A lone tyrosine, set among valine, leucine and methionine side chains near the N terminus, marks the binding site on this target, a HigA2-like helix-turn-helix domain-containing protein from Gammaproteobacteria. The binder is a 93-residue minibinder.

Target sequence: MIEIEESSGNVYDDLGMDNAIDMSAKSELATKMNEVIKARRLTHVQASEIMGLSQATISGILRGDFRDVGEARMKECLSLLEHDIPDQ

Starting binder sequence: SRMRRFKRSVRKAVAIAERRMKKIVSKLLANPEVSEDQKAQLRAVLADFIAKLEAILEEQLKNGDPDKLPEVVFLIRTQHHEAVKKLKEVVAQ

Predicted complex (target, then binder):
């Protein structure tokens, strides 16, 4: 069995950026959000409706502009995406 | 200046990401369980990753916004994540 560990490095910390631990954790959440949105073929408008955030906020999160979004809020939003049942 | 510091930060982020990916691929290429066909695919994934990061660097050096460094870092991390997924797919064949 061949295993590949994704790097455990924190690029925000490597660059000496403020709040690097918080930013790294949020980046992981945003990555998971991107994966769910892609897998489900959601638009950012559809994702914003599921998460209860504005489209502008969602688009920012998904491109890495999440410093001012709380980690707990991002976890809640990811849970909403993961547990959403498509409305037919 | 803010712009010079930004450019230095982007160069550093790209260099770190390239170094980390080269280490990952180097370990895979040394693994006796990896076939020669898989090694060729792993090298192609690495080359594509480096090309994408160099394109990001070029764009940011030319048109980058110093206030958007966190977004650039996230973009680079996203490319690393995607390349790792491709490497995993290759070795799972």
């Amino acid at each position: 069995m061949i295993e590949i560990e994704e790097s455990s490095g924190n690029v925000y910390d490597d660059l000496g950026m403020d709040n690097a631990i918080d930013m790294s954790a949020k980046s992981e959440l945003a990555t998971k959000m991107n994966e769910v949105i892609k897998a489900r073929r959601l638009t950012h408008v559809q994702a914003s409706e599921i998460m209860g955030l504005s489209q502008a906020t969602i688009s920012g999160i998904l491109r890495g502009d999440f410093r001012d979004v709380g980690e707990a809020r991002m976890k809640e939003c990811l849970s909403l995406l993961e547990h959403d049942i498509p409305d037919q | 200046s803010r712009m010079r510091r930004f450019k230095r930060s982007v160069r550093k982020a790209v260099a770190i990401a390239e170094r980390r990916m080269k280490k990952i691929v180097s370990k895979l290429l040394a693994n006796p369980e990896v076939s020669e066909d898989q090694k060729a695919q792993l090298r192609a994934v690495l080359a594509d990753f480096i090309a994408k990061l160099e394109a990001i660097l070029e764009e940011q050096l030319k048109n980058g916004d110093p206030d958007k460094l966190p977004e650039v870092v996230f973009l680079i991390r996203t490319q690393h994540h995607e390349a790792v997924k491709k490497l995993k797919e290759v070795v799972a064949q």

The binder meets the target with its first and third helices. Each trial introduces a mutation into the parent sequence, meaning the best design up to that point. All structures are computed, and each effect on binding is a judgment drawn from the predicted interface, with no measurement behind it.

## Trial 1: E71K

E71K, in binder helix 3, is expected to reduce affinity sharply. Glu71 lies against target Arg63 and Asp65, forming a salt bridge with the arginine while sitting close to the like charge of the aspartate. Lys71 touches only Asp65, and binder His81 loses contact with target Glu6. Placing a positive charge near Arg63 probably costs more than is gained by relieving repulsion from Asp65.

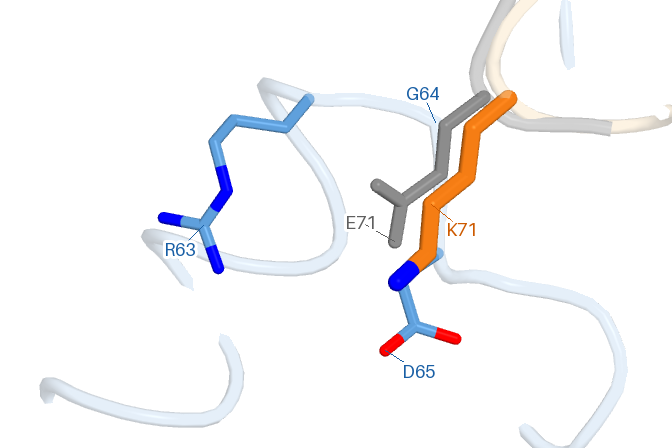
E71K beside target Arg63, Gly64 and Asp65, with the old side chain in gray, the new one in orange and target residues in blue. These views use one predicted model apiece and draw its polar contacts as dashes; some don't hold up in repeat predictions, and the text doesn't count them.

## Trial 2: E71N

E71N is computed to be unfavorable. Asn71 hydrogen bonds to target Asp65 but gives up Arg63, and new interactions of binder His80 and Lys88 with target Glu6 do not make up the difference. A neutral residue fares between the acid and the base, which suggests that Arg63 sets the charge preference here. Glu71 is retained.

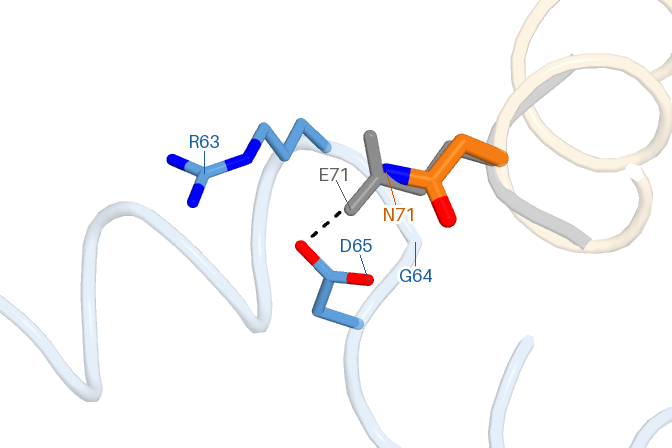
E71N with target Arg63, Gly64 and Asp65.

## Trial 3: A17T

With A17T, in helix 1, computed binding goes up. Ala17 has no consistent contact with the target, whereas Thr17 just grazes target Val11. Elsewhere, binder Lys88 gains a salt bridge to target Glu6 as binder His81 loses contact with that residue. Threonine may fill a little space beside Val11, but so light a contact does not fully explain the gain. A17T enters the parent sequence.

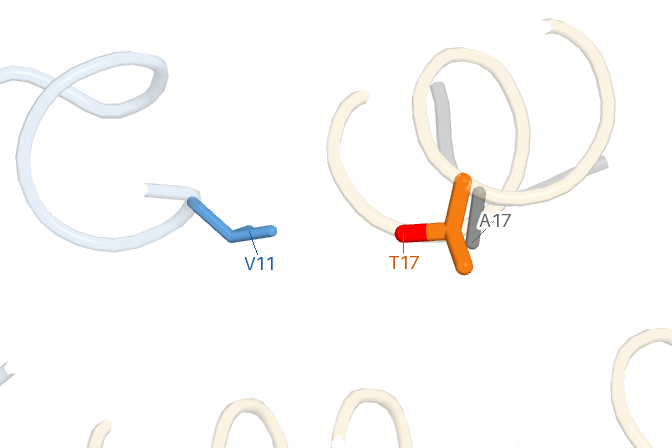
A17T next to target Val11.

## Trial 4: F74E

F74E, in helix 3, is computed to be strongly unfavorable. The Phe74 ring nestles among target Ser27, Ala30, Arg63, Gly64 and Phe66. Glu74 hydrogen bonds to target Tyr12 and Ser27 but no longer reaches Ala30 or Arg63. The likely cost is burying a carboxylate where a broad nonpolar ring fitted, and a new salt bridge from binder Glu82 to target Lys38 does not offset it. Phe74 stays.

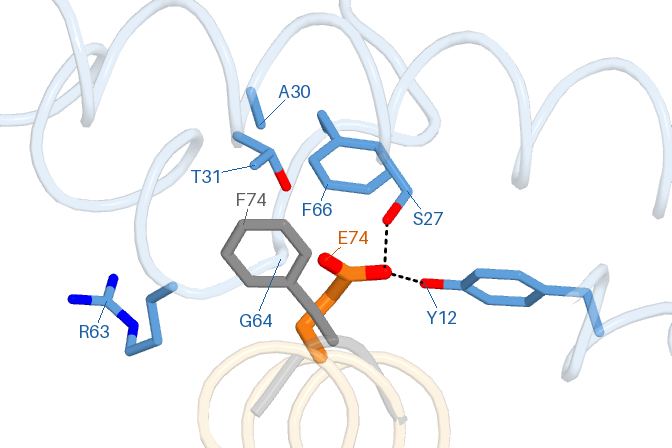
F74E among target Tyr12, Ser27, Ala30, Arg63, Gly64 and Phe66.

## Trial 5: K88R

K88R, late in helix 3, leaves computed binding essentially unchanged. Lys88 rests on target Ile4 and pairs with target Glu6. Arg88 preserves both interactions and adds a hydrogen bond to the Ile4 backbone. That bond may be worth little if it simply replaces one to water. The parent sequence keeps Lys88.

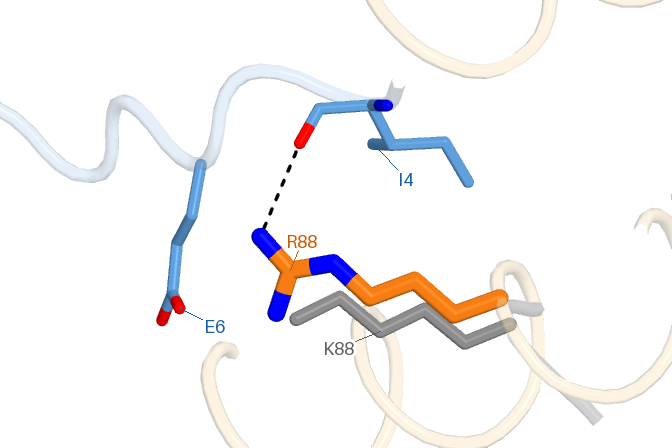
K88R with target Ile4 and Glu6.

## Trial 6: I16L

The helix 1 mutation I16L is computed to be neutral. Either isomer lies against target Asp14, and the only addition is a contact between binder Leu69 and target Leu15. Asp14 appears indifferent to where the neighboring side chain branches, and the mutation is not carried forward.

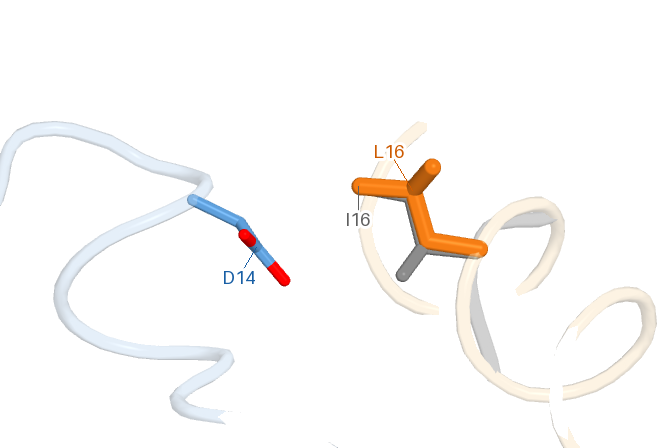
I16L alongside target Asp14.

## Trial 7: V91M

V91M, near the binder's C terminus, is expected to have little effect on affinity. Val91 sits against target Ile2, while the longer Met91 only brushes Ile2 and Ile4. Binder Leu28 and Asn31 pick up contacts with Ile2, so packing around the target's N terminus seems to be redistributed without net benefit. Val91 remains.

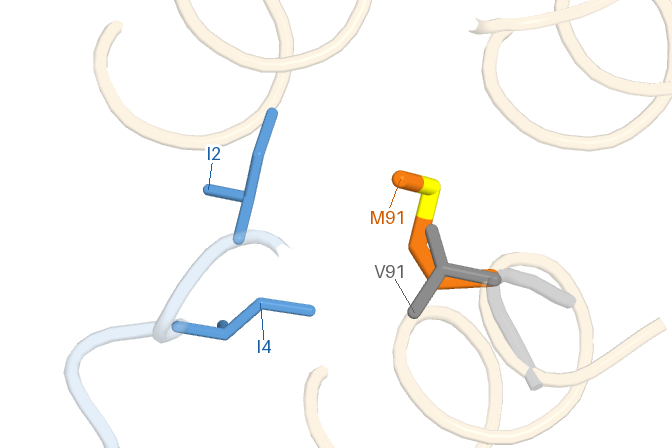
V91M near target Ile2 and Ile4.

## Trial 8: S9N

Computed binding holds steady with S9N, in helix 1. Serine and asparagine both touch target Leu15. Binder Leu69 gains a contact with that leucine, while binder Arg77 loses its packing against target Ser27. A leucine side chain offers an amide no hydrogen bond partner, which may be why nothing is gained. Ser9 is kept.

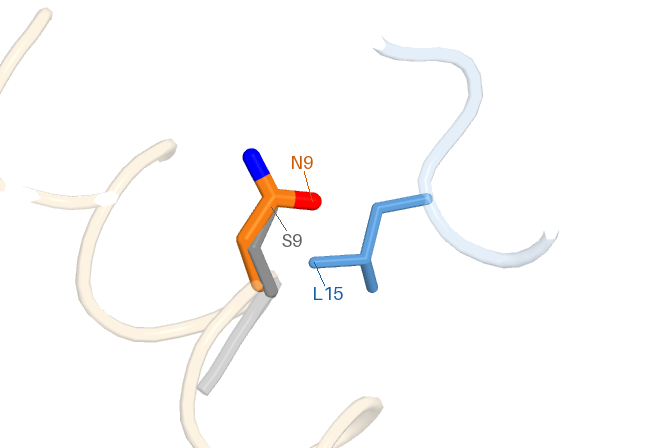
S9N beside target Leu15.

## Trial 9: V73F

With V73F, in helix 3, computed binding goes down steeply. Val73 fits against target Val11 and Tyr12. Phe73 keeps Tyr12 and extends to target Leu15 and Met17, but it leaves Val11, and binder Ser9 and Ala13 both lose Leu15. The ring is probably too bulky for this spot and disrupts the packing of helix 1 against the target. The parent sequence retains Val73.

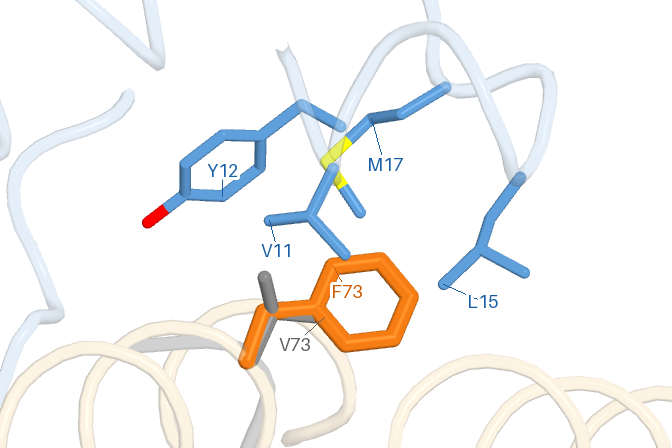
V73F with target Val11, Tyr12, Leu15 and Met17.

## Trial 10: K88V

K88V is expected to leave affinity about where it was. Val88 maintains the contact with target Ile4 but cannot form the salt bridge to target Glu6. Since lysine, arginine and valine perform alike, that bridge appears dispensable, and it is unlikely to account for the gain from A17T. The mutation is not adopted.

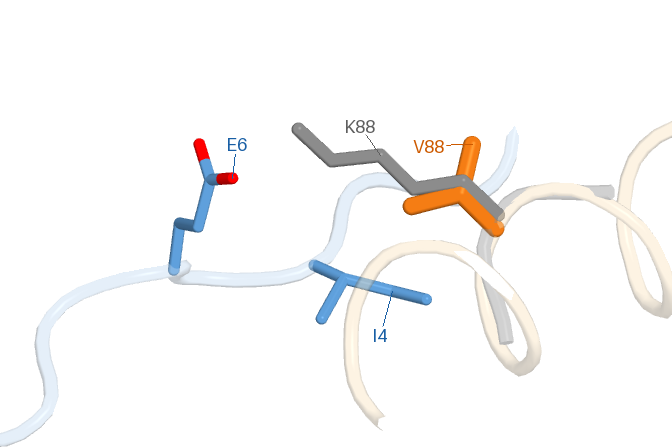
K88V next to target Ile4 and Glu6.

## Trial 11: K23R

K23R, in helix 1, makes no appreciable difference to computed binding. Neither side chain engages the target in a sustained way, and the exchange conserves the positive charge, so the interface has little to respond to. Lys23 stays in place.

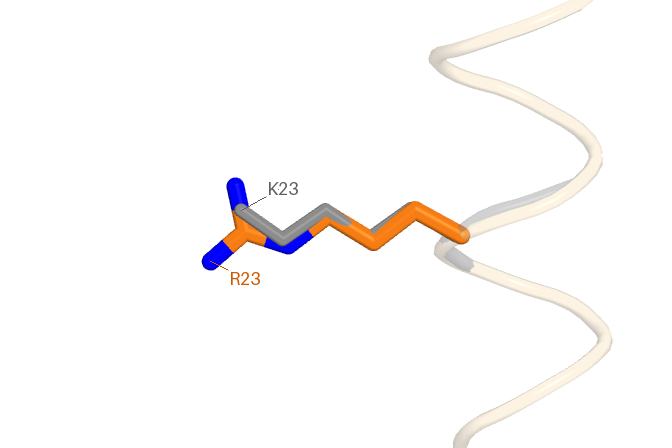
K23R, with no target residue near enough to be shown.

## Trial 12: R77L

R77L, in helix 3, is expected to enhance affinity. Arg77 hydrogen bonds to target Ser27 and the backbone of target Gly9 while lying against Tyr12 and Ser27. Leu77 gives up those bonds and settles against target Val11 and Tyr12, and binder Glu71 gains a contact with target Gly64.

Leucine thus joins binder Val73, one helical turn away, on the same nonpolar patch. Covering that patch is plausibly worth more than hydrogen bonds that require a charged group to shed water. R77L joins A17T in the parent sequence.

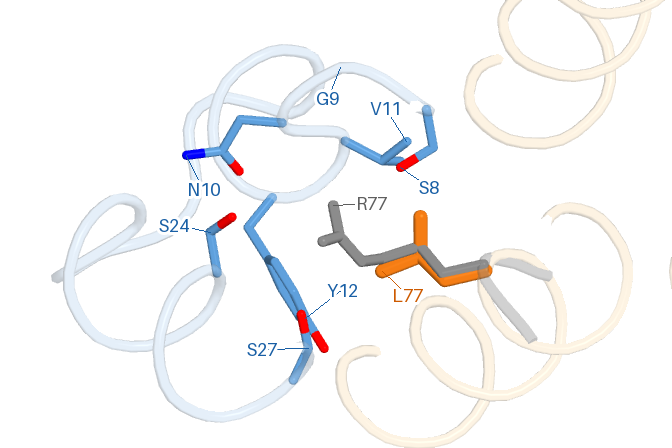
R77L among target residues including Gly9, Val11, Tyr12 and Ser27.

## Trial 13: E33F

E33F, in the loop after helix 1, is computed to be neither favorable nor unfavorable. Glu33 leans on target Ile2, which Phe33 only skims. The ring apparently finds little surface to cover at this end of the target, and the parent sequence is unchanged.

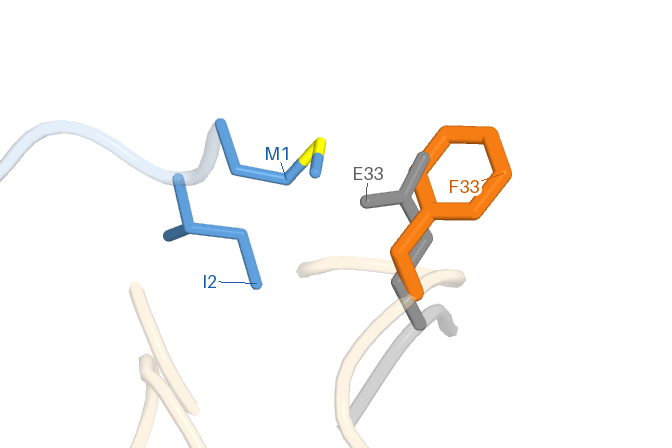
E33F near target Met1 and Ile2.

## Trial 14: E33I

With E33I, computed binding stays level. Ile33 meets target Ile2, as the glutamate does. Pairing two aliphatic side chains brings no evident advantage, perhaps because the target's N terminus is flexible and exposed. Glu33 is kept.

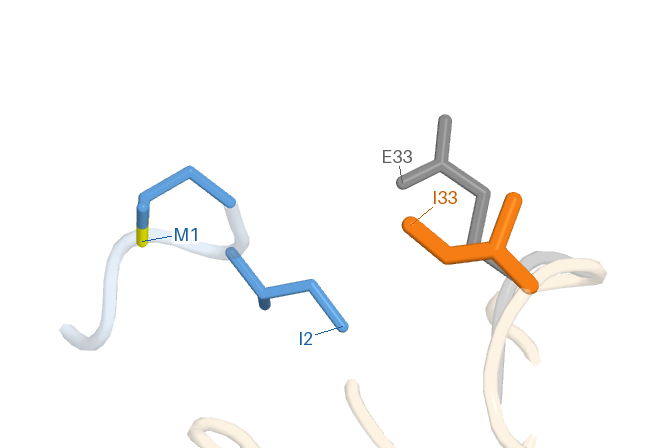
E33I with target Met1 and Ile2.

## Trial 15: L87F

L87F, in helix 3, is not expected to shift affinity. Leucine and phenylalanine each make only glancing contact with target Ile4, although binder Ile24 now reaches target Glu5. Position 87 seems too peripheral for extra bulk to matter, and Leu87 remains.

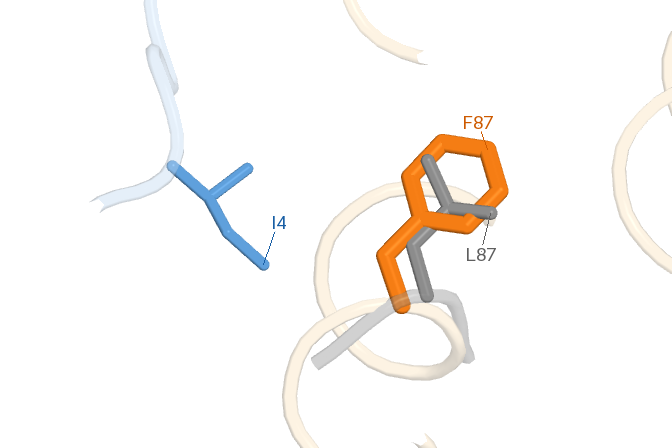
L87F beside target Ile4.

## Trial 16: E33A

E33A is computed to be neutral. Even alanine preserves the contact that Glu33 makes with target Ile2. Acidic, aromatic, branched and small side chains all give similar results here, suggesting that the interface depends little on this residue's identity. The mutation is set aside.

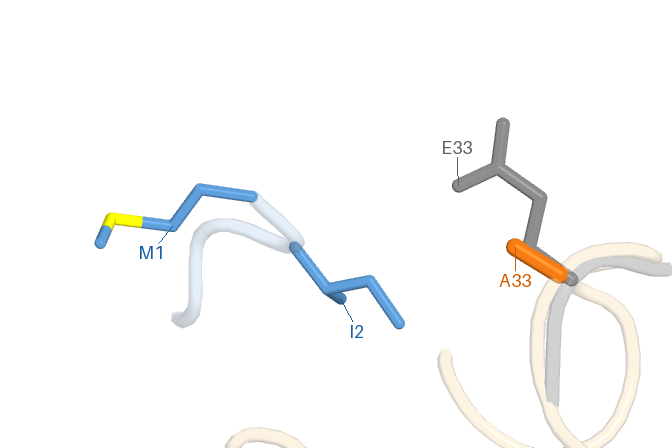
E33A alongside target Met1 and Ile2.

## Trial 17: V73L

V73L is expected to reduce affinity. Leu73 keeps target Val11 and Tyr12 and adds Leu15, and binder Arg20 gains target Gly9, but binder Leu69 and Pro70 both lose target Met17. As with phenylalanine, though less severely, a larger side chain seems to win its own contacts at the expense of its neighbors. Val73 is retained.

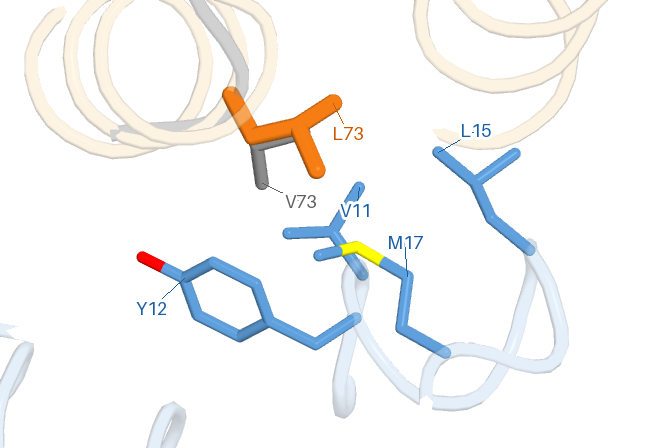
V73L with target Val11, Tyr12, Leu15 and Met17.

## The resulting design

The best design carries A17T and R77L, and its predicted binding is far better than that of the starting sequence. Its interface is modelled with confidence.

Final binder sequence: SRMRRFKRSVRKAVAITERRMKKIVSKLLANPEVSEDQKAQLRAVLADFIAKLEAILEEQLKNGDPDKLPEVVFLILTQHHEAVKKLKEVVAQ

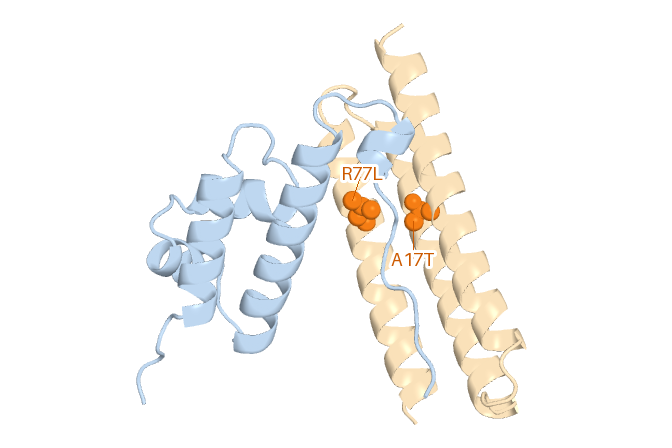
The whole final complex, with the target in pale blue, the binder in pale orange and the side chains changed by A17T and R77L as orange spheres.

## What the predictions favor

The predictions favor a closely fitted nonpolar center on binder helix 3. Compact valine at 73 and leucine at 77 cover target Val11 and Tyr12, while phenylalanine at 74 occupies the surface between target Ala30 and Phe66. Beside this center, glutamate is preferred at 71, near target Arg63, although the final model shows that pair in contact without the original salt bridge.

On helix 1, threonine is favored over alanine at 17, for reasons the contacts leave unclear. Binder Ser9, Lys12 and Ala13 surround target Leu15, and binder Arg20 and, on helix 3, His81 make polar contacts with target Asp14 and Glu35, respectively. Of these supporting residues only Ser9 is varied, so the needs of the others are untested. Binder positions 9, 16, 23, 33, 87, 88 and 91 accept the substitutions tried with no clear change in computed binding.

The changes to avoid, according to the predictions, are a neutral amide or especially a positive charge at 71, an acid in place of the ring at 74, and side chains bulkier than valine at 73.